Engineer: What surface does this minibinder cover on its target, an OmpA-like domain-containing protein from Gammaproteobacteria?

Target sequence: MLKHIFKTACLLLALTTLSASMSLGQLNYKQARMLKQEGFSLTSEGWSLGLPEKLLFGFDQAEIQAHNQQALQQLSSKLLKYKLDKVKIIGHSDNVGDLTYNLKLSGERAENVAQIFMQQGFRPNHLQVIPRGAEQPLVPNTSPENRAMNQRVNVVIVP

Starting binder: MTREEILREMKRVYRKIKSRKSDDEDERAVAKWMLMRLRIAIEVLEKNLPLPGSFNLKGLEETGRRYLKGSPYEKPYARGVALLRELRAQQ

Predicted starting complex, target first:
Amino acid sequence: MLKHIFKTACLLLALTTLSASMSLGQLNYKQARMLKQEGFSLTSEGWSLGLPEKLLFGFDQAEIQAHNQQALQQLSSKLLKYKLDKVKIIGHSDNVGDLTYNLKLSGERAENVAQIFMQQGFRPNHLQVIPRGAEQPLVPNTSPENRAMNQRVNVVIVP
Amino acid sequence: MTREEILREMKRVYRKIKSRKSDDEDERAVAKWMLMRLRIAIEVLEKNLPLPGSFNLKGLEETGRRYLKGSPYEKPYARGVALLRELRAQQ
Repeated sequence: MLKHIFKTACLLLALTTLSASMSLGQLNYKQARMLKQEGFSLTSEGWSLGLPEKLLFGFDQAEIQAHNQQALQQLSSKLLKYKLDKVKIIGHSDNVGDLTYNLKLSGERAENVAQIFMQQGFRPNHLQVIPRGAEQPLVPNTSPENRAMNQRVNVVIVP
Repeated sequence: MTREEILREMKRVYRKIKSRKSDDEDERAVAKWMLMRLRIAIEVLEKNLPLPGSFNLKGLEETGRRYLKGSPYEKPYARGVALLRELRAQQ
């Protein structure tokens, strides 16, 4: 009798701890708090930070502006300090223009962000660079404002 | 080089990199990055699309020097960078 009650209590405790882990996106509390402070949000893809294109790049360019390079260096170093050494870097575009061109530019932008992460100590094998072009719009491409929101690079934590 | 010659060489370099093997995970990851860039450049050239923007050729060169020295990928990767530089110069 008592042994069955103990086994049931242990199972229920395990279920509650698993549920808490899932709400933190498989990260511990210190990691999740740091990510929230850095502007990450928990999404269906995991902890993600959206980096708007117009803040990072010149028009139709993949090269990162100098002041933004320093900010990305600081972010990547902080991620490493918290043992978050694996990320996906996903390039997105709006739906205007040629699909091949959009895919090329989104990939190049993601690669340039990844190169900054490598310079700070991320291993190449721990960085997934993913060109998505216009395949995954954040919002409908129905206005200039919405299209600007779709032009972004996402940094997604891989636990 | 003509655009046709660049395209032919990019396809040759792509096949060379894709066919080579390494036990080093970082070497394979960096090689995969070059494969992705070459595949996109090949498609742009085949579709005769405009080639706007800039490549981070300095970053690509540094990455190859840092991670691919002495690897099976070193020479074909360096050739890939040279072809991307040639492509930019024709814009």

Analyst: Mainly one face of a charged helix, plus a neighboring loop and strand. Every structure and binding outcome here is a prediction from a modeled interface, not a measurement. Each design mutates the baseline, meaning the best binder so far.

Engineer: Binder Ala29, in helix 2, rests against target Pro124 and Asn125. What does Ala29 to His do?

Analyst: It comes out behind in the prediction, and no reliable bound arrangement emerges. A bulky, polar ring may fit poorly against that loop. Alanine stays.

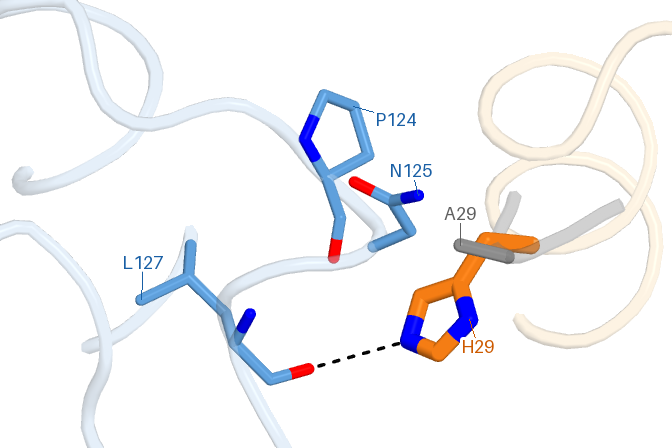
Ala29 to His, with the old side chain gray, the new one orange, and target Pro124, Asn125 and Leu127 blue. Each close-up shows one of several predicted models, with close polar atoms joined by dashes; the description keeps to bonds found in a majority of the models.

Engineer: And Pro50 to Lys, in the binder loop, where proline grazes target Tyr101?

Analyst: Predicted binding is about the same, so the baseline holds. Lysine finds no lasting partner, which suggests this side chain contributes little.

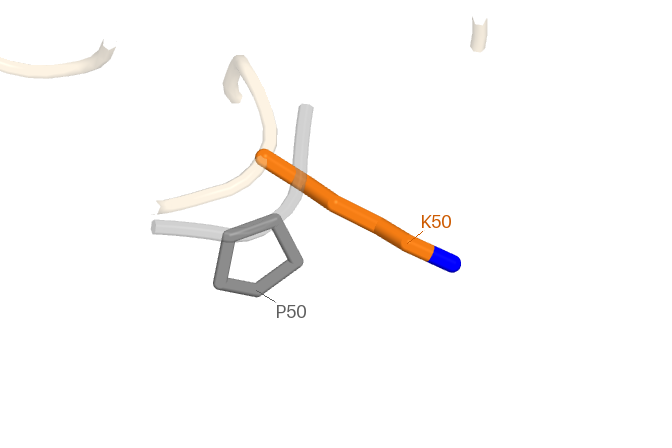
Pro50 to Lys, with the old binder laid onto the new pose.

Engineer: Suppose Pro50 to Lys joins Asp26 to Glu, Glu43 to Lys and Phe55 to Ile. Asp26 pairs with target Arg123, Glu43 hydrogen-bonds to target Thr100, and Phe55 lies against target Lys104 and Glu108.

Analyst: The set is predicted to impair binding and is dropped. The binder's placement becomes uncertain, so contacts cannot single out a cause, though Lys43 might repel target Lys104.

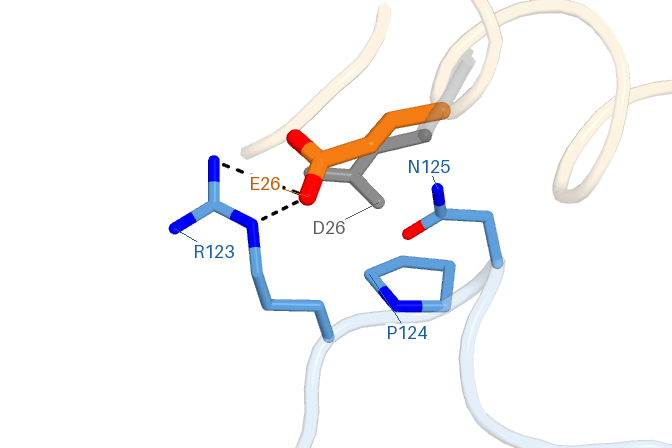
Asp26 to Glu beside target Arg123, Pro124 and Asn125.

Engineer: What about Ala29 to Gly, Leu49 to Trp, Ser54 to Asp and Glu62 to Tyr? In the loop, Leu49 touches target Asp98 and Thr100, and Ser54 skims target Glu108. Glu62, in helix 3, has no regular partner.

Analyst: This design falls behind in the prediction, with no dependable pose, and is discarded. Aspartate near target Glu108 could be unfavorable, and glycine could loosen helix 2, but neither effect is isolated.

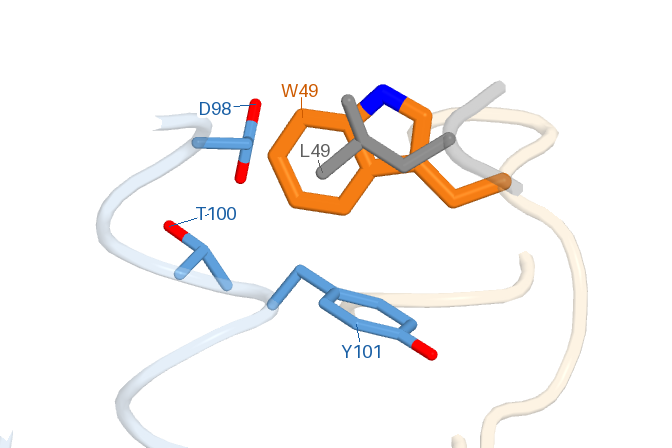
Leu49 to Trp with target Asp98, Thr100 and Tyr101.

Engineer: How do Arg39 to Asp, Ile40 to Val and Leu49 to Arg fare? In helix 2, Arg39 lacks a stable contact and Ile40 leans on target Lys104. Leu49 still meets target Asp98 and Thr100.

Analyst: They come out far ahead in the prediction and form the new baseline. Asp39 makes a salt bridge with target Lys104, and Arg49 makes one with target Asp98. The smaller Val40 nestles among target Tyr101, Lys104 and Glu108. Better charge matching and a closer fit are both plausible, but the credit belongs to the group.

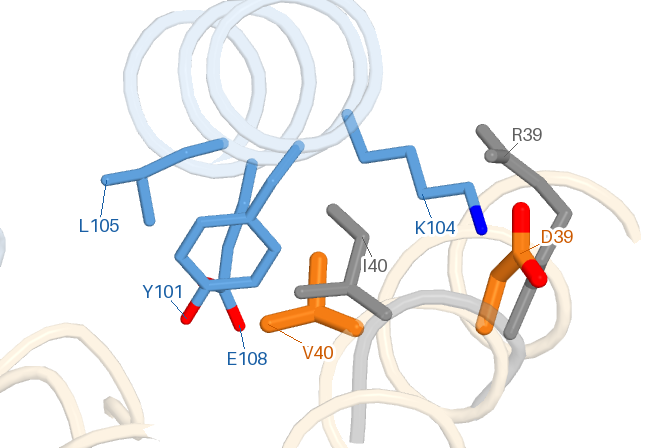
Ile40 to Val and Arg39 to Asp near target Tyr101, Lys104, Leu105 and Glu108, with the old binder laid onto the new pose.

Engineer: Arg49 now touches target Tyr101 as well as Asp98. What happens with Arg49 to Ile?

Analyst: The prediction is essentially level, and arginine stays. Isoleucine keeps the contact with target Tyr101, while binder Lys47 takes over the bridge to target Asp98. That compensation may make a charge at position 49 dispensable.

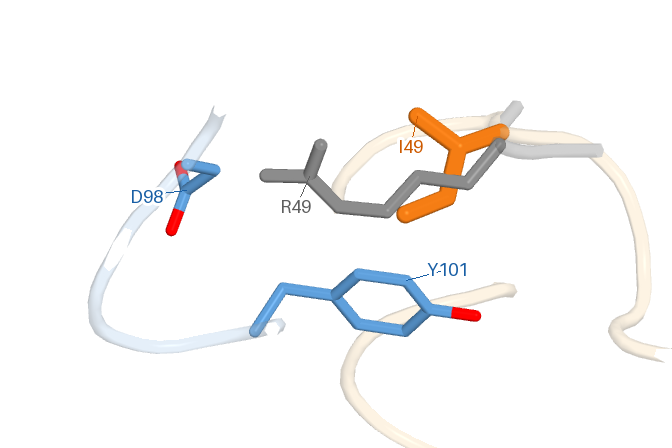
Arg49 to Ile beside target Asp98 and Tyr101.

Engineer: Trp33, in helix 2, spreads across target Glu111, Ala114, Gln115, Pro124, Leu127 and Val129. What of Trp33 to Met?

Analyst: It is predicted to improve binding and is carried forward. Methionine lies against target Glu111 and Met118, and binder Thr63 gains a hydrogen bond to target Gln115. A flexible hydrophobic chain may let its neighbors settle better than the rigid ring does, despite covering less surface.

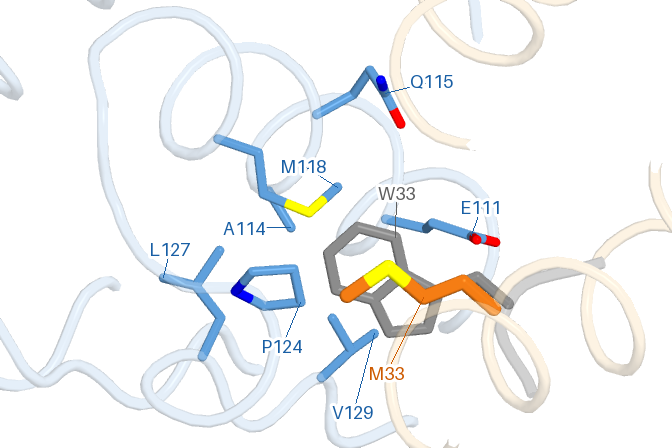
Trp33 to Met among target Glu111, Ala114, Gln115, Met118, Pro124, Leu127 and Val129.

Engineer: Take Met36 to Tyr, Arg37 to Gln, Val40 to Tyr and Pro52 to Tyr. Met36 touches target Gly107 and Val129, and Arg37 bridges target Glu108 and Glu111. Val40 meets target Lys104 and Glu108, and Pro52 sits on target Leu105.

Analyst: Predicted binding hardly moves, so none is kept. Tyr36 hydrogen-bonds to the backbone of target Val129, Tyr40 extends to target Tyr101 and Leu105, and Tyr52 retains proline's contact. Gln37 gives up the salt bridges, so gains and losses may cancel.

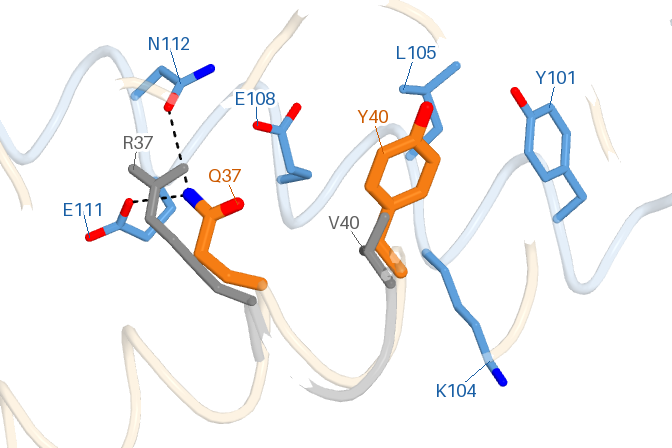
Arg37 to Gln and Val40 to Tyr with target Tyr101, Lys104, Leu105, Glu108, Glu111 and Asn112.

Engineer: And Arg37 to Lys alone? Besides bridging those glutamates, the arginine hydrogen-bonds to target Asn112.

Analyst: Lysine is predicted to stabilize the complex and joins the baseline. It keeps those partners, and binder Ser54 gains a hydrogen bond to target Glu108, although binder Asp39 loses its salt bridge. Perhaps the slimmer cation satisfies the acidic patch while leaving room for the binder loop.

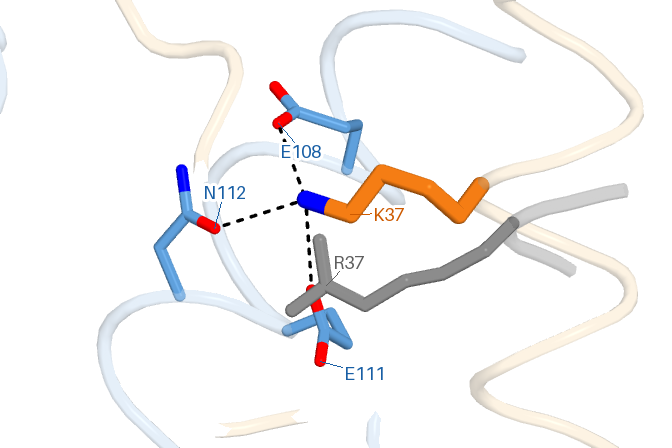
Arg37 to Lys beside target Glu108, Glu111 and Asn112.

Engineer: Consider Ala29 to Val and Lys32 to Arg in helix 2, with Leu60 to Arg and Tyr67 to Phe in helix 3. Ala29 and Tyr67 touch target Pro124, Lys32 has no consistent partner, and Leu60 brushes target Glu111 and Gln115.

Analyst: Together they come out ahead in the prediction, and all are kept. Arg60 bridges target Glu111, hydrogen-bonds to target Asn112 and lies along target Gln115. Val29 spans target Pro124 and Asn125, Phe67 stays on that proline, and Arg32 remains unengaged. Another cation at the acidic patch is a likely contributor, though its share is not isolated.

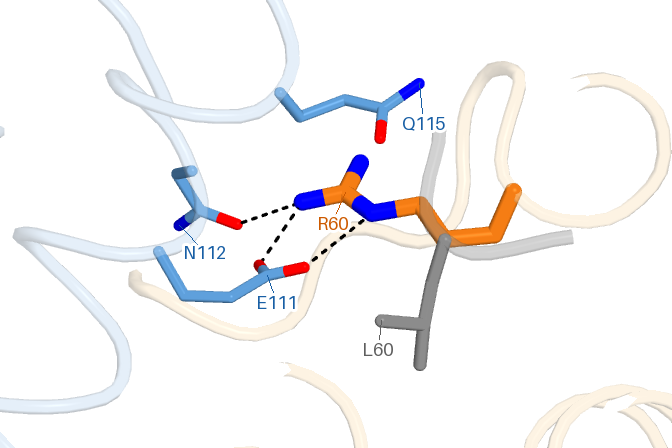
Leu60 to Arg with target Glu111, Asn112 and Gln115.

Engineer: In the binder loop, Leu51 rests on target Phe59. How does Leu51 to Met do?

Analyst: It is predicted to destabilize the complex, so leucine remains. Methionine holds no steady contact, the backbone hydrogen bond between binder Gly53 and target Gly58 disappears, and binder Ser54 loses its bond to target Glu108. Leucine's branched shape probably helps anchor the whole loop.

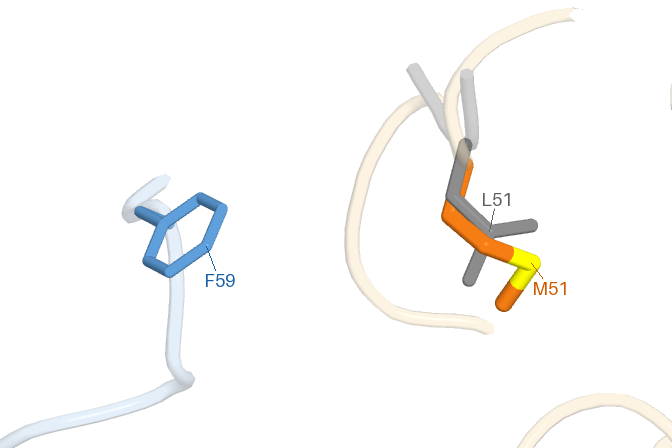
Leu51 to Met near target Phe59.

Engineer: In the same loop, what about Pro52 to Leu, Ser54 to Lys and Lys58 to Gly? Pro52 contacts target Leu105, Ser54 hydrogen-bonds to target Glu108 and Asn112, and Lys58 skims target Gln69 and Gln115.

Analyst: That design lands far behind in the prediction and is dropped. Leu52 and Lys54 disengage, Gly58 only grazes target Asn112, and binder Leu51 leaves target Phe59. Removing proline and adding glycine may make the loop too flexible, and lysine may not fit serine's space.

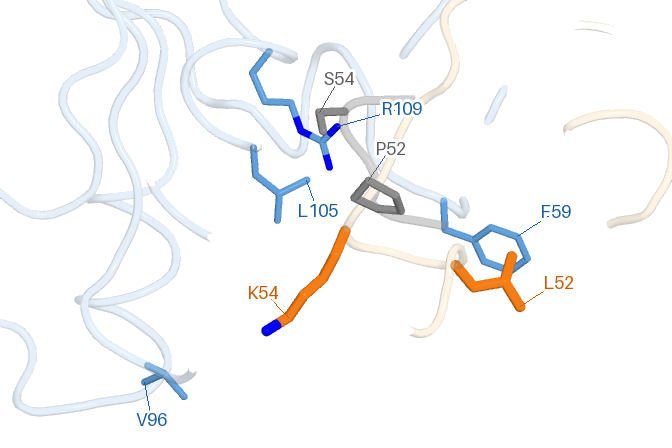
Ser54 to Lys and Pro52 to Leu with target Phe59, Val96, Leu105 and Arg109, the old binder laid onto the new pose.

Engineer: What follows from Asn56 to Asp, Arg60 to Glu and Arg66 to Lys? Asn56 touches target Phe57, Arg60 pairs with target Glu111, and Arg66 lightly contacts target Met118, Gln119 and Gly121.

Analyst: These mutations are predicted to impair binding, leaving the baseline in place. Glu60 puts a negative charge beside target Glu111, Asp56 leaves target Phe57, and Lys66 stays peripheral. The loop also loses its hold on target Gly58 and Phe59, so repulsion and loop displacement could both contribute.

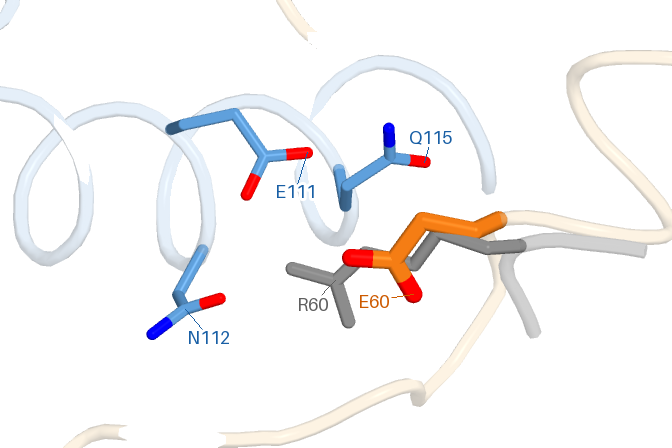
Arg60 to Glu beside target Glu111, Asn112 and Gln115.

Engineer: And Leu51 to Phe, Phe55 to Asn and Phe67 to Leu? Leu51 sits on target Phe59, Phe55 brushes target Phe59 and Glu108, and Phe67 meets target Pro124.

Analyst: In the prediction they come out behind, and none is retained. Leu67 still reaches the proline, but Phe51 and Asn55 lack stable partners, and the backbone bond to target Gly58 is lost. The resemblance to Met51 suggests that position 51 needs a particular shape as well as hydrophobicity.

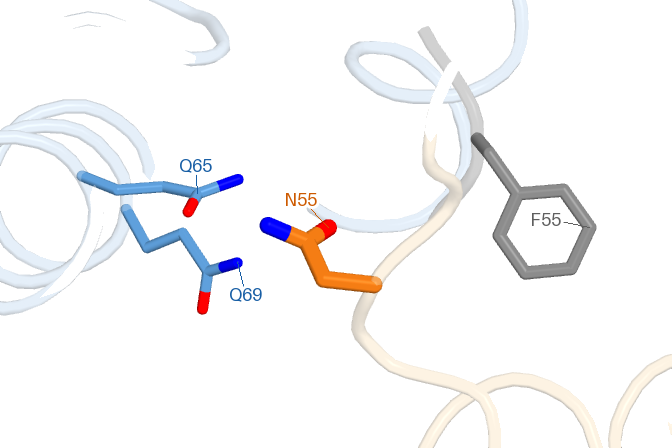
Phe55 to Asn near target Gln65 and Gln69, with the old binder laid onto the new pose.

Engineer: Suppose Lys37 to Asn, Asp39 to Arg, Arg49 to Gln and Arg60 to Leu come together. Lys37 and Arg60 engage the target's acidic patch, Asp39 touches target Lys104, and Arg49 touches target Tyr101.

Analyst: The combination is predicted to destabilize the complex greatly and is discarded, with no trustworthy pose to inspect. It removes both cations from the acidic patch and puts one near target Lys104, so charge mismatch is a reasonable inference.

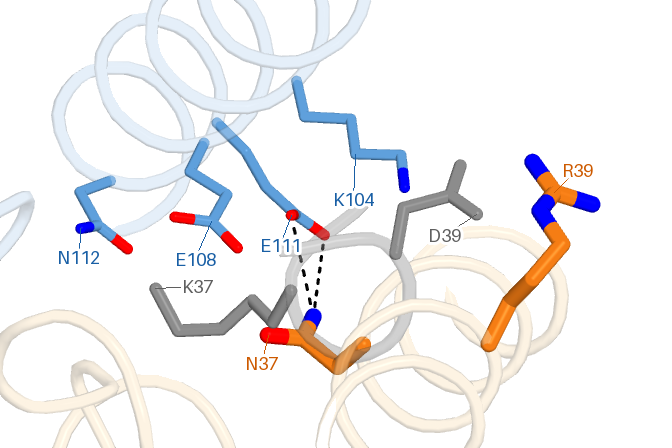
Lys37 to Asn and Asp39 to Arg with target Lys104, Glu108, Glu111 and Asn112.

Engineer: How about Met33 to Tyr, Pro52 to Arg, Gly59 to Leu and Phe67 to Tyr? Met33 covers target Glu111, Ala114 and Met118, and the Gly59 backbone hydrogen-bonds to target Gln115. Pro52 and Phe67 rest on target Leu105 and Pro124, respectively.

Analyst: This is predicted to impair binding, so the baseline stands. Tyr33 adds target Val129, and Tyr67 keeps target Pro124. However, Arg52 leaves target Leu105, and Leu59 trades the hydrogen bond for packing against target Gln115 and Gln119. The loop's contacts with target Gly58 and Phe59 vanish too, which may outweigh the added packing.

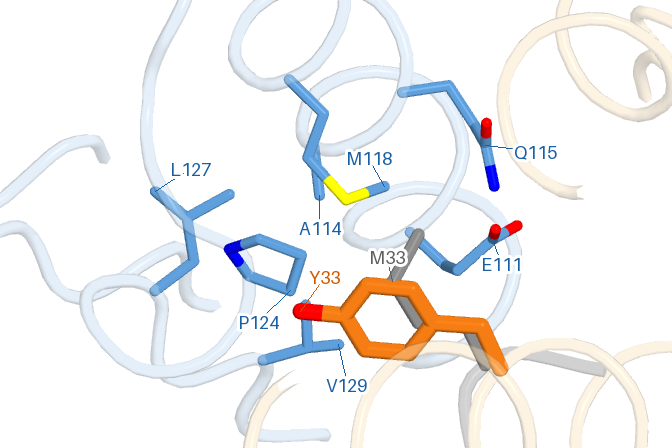
Met33 to Tyr among target Glu111, Ala114, Gln115, Met118, Pro124, Leu127 and Val129.

Engineer: Asp26, in helix 2, bridges target Arg123 and hydrogen-bonds to the backbone of target Asn125. What does Asp26 to Gly do?

Analyst: It comes out about even in the prediction, and aspartate stays. Glycine only skims target Pro124 and Asn125, so the contacts do not explain the tie. Polar bonds at an interface's edge may add little because water competes for them.

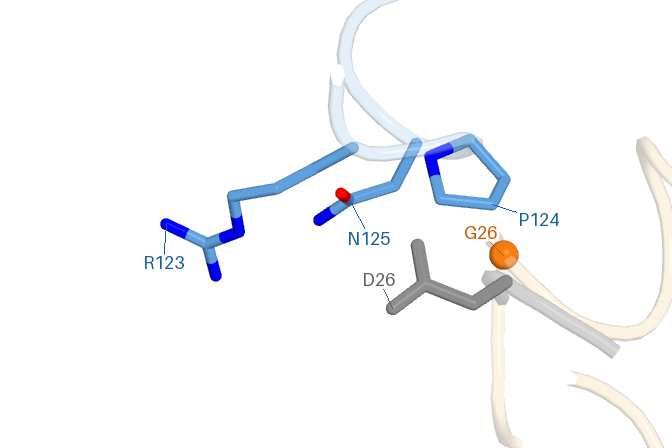
Asp26 to Gly beside target Arg123, Pro124 and Asn125.

Engineer: Which design is best overall?

Analyst: The baseline carrying Val29, Arg32, Met33, Lys37, Asp39, Val40, Arg49, Arg60 and Phe67. It comes out far ahead of the start in the prediction, with a confidently modeled interface.

Final binder: MTREEILREMKRVYRKIKSRKSDDEDERVVARMMLMKLDVAIEVLEKNRPLPGSFNLKGREETGRRFLKGSPYEKPYARGVALLRELRAQQ

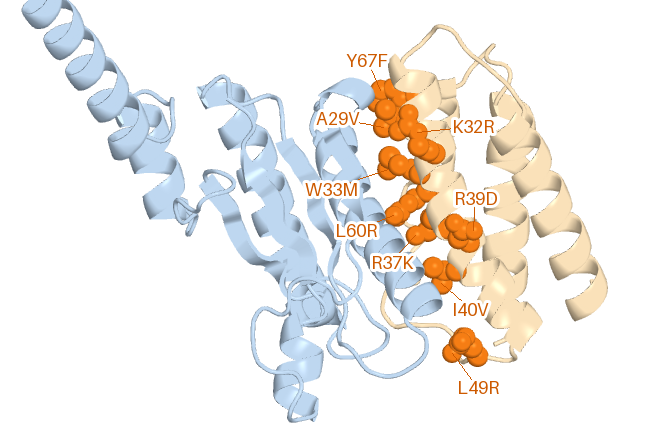
The final complex, with the target pale blue, the binder pale orange and side chains that differ from the start as orange spheres.

Engineer: So what does this target want from a binder?

Analyst: The predictions favor positive side chains, Lys37 and Arg60, at the patch formed by target Glu108, Glu111 and Asn112. They also favor flexible, hydrophobic Met33 against target Met118. Acidic Asp39 and compact Val40 near target Lys104, and nonpolar Val29 and Phe67 on target Pro124, are supported only as parts of groups.

In the binder loop, they favor Leu51 on target Phe59, along with rigid Pro52, the Gly53 backbone bond and small, polar Ser54. Binder positions 26, 49 and 50 tolerate the single substitutions tried. The predictions argue against histidine at position 29, like charges facing the target helix, and mutations that unseat the loop, even when they add contacts elsewhere.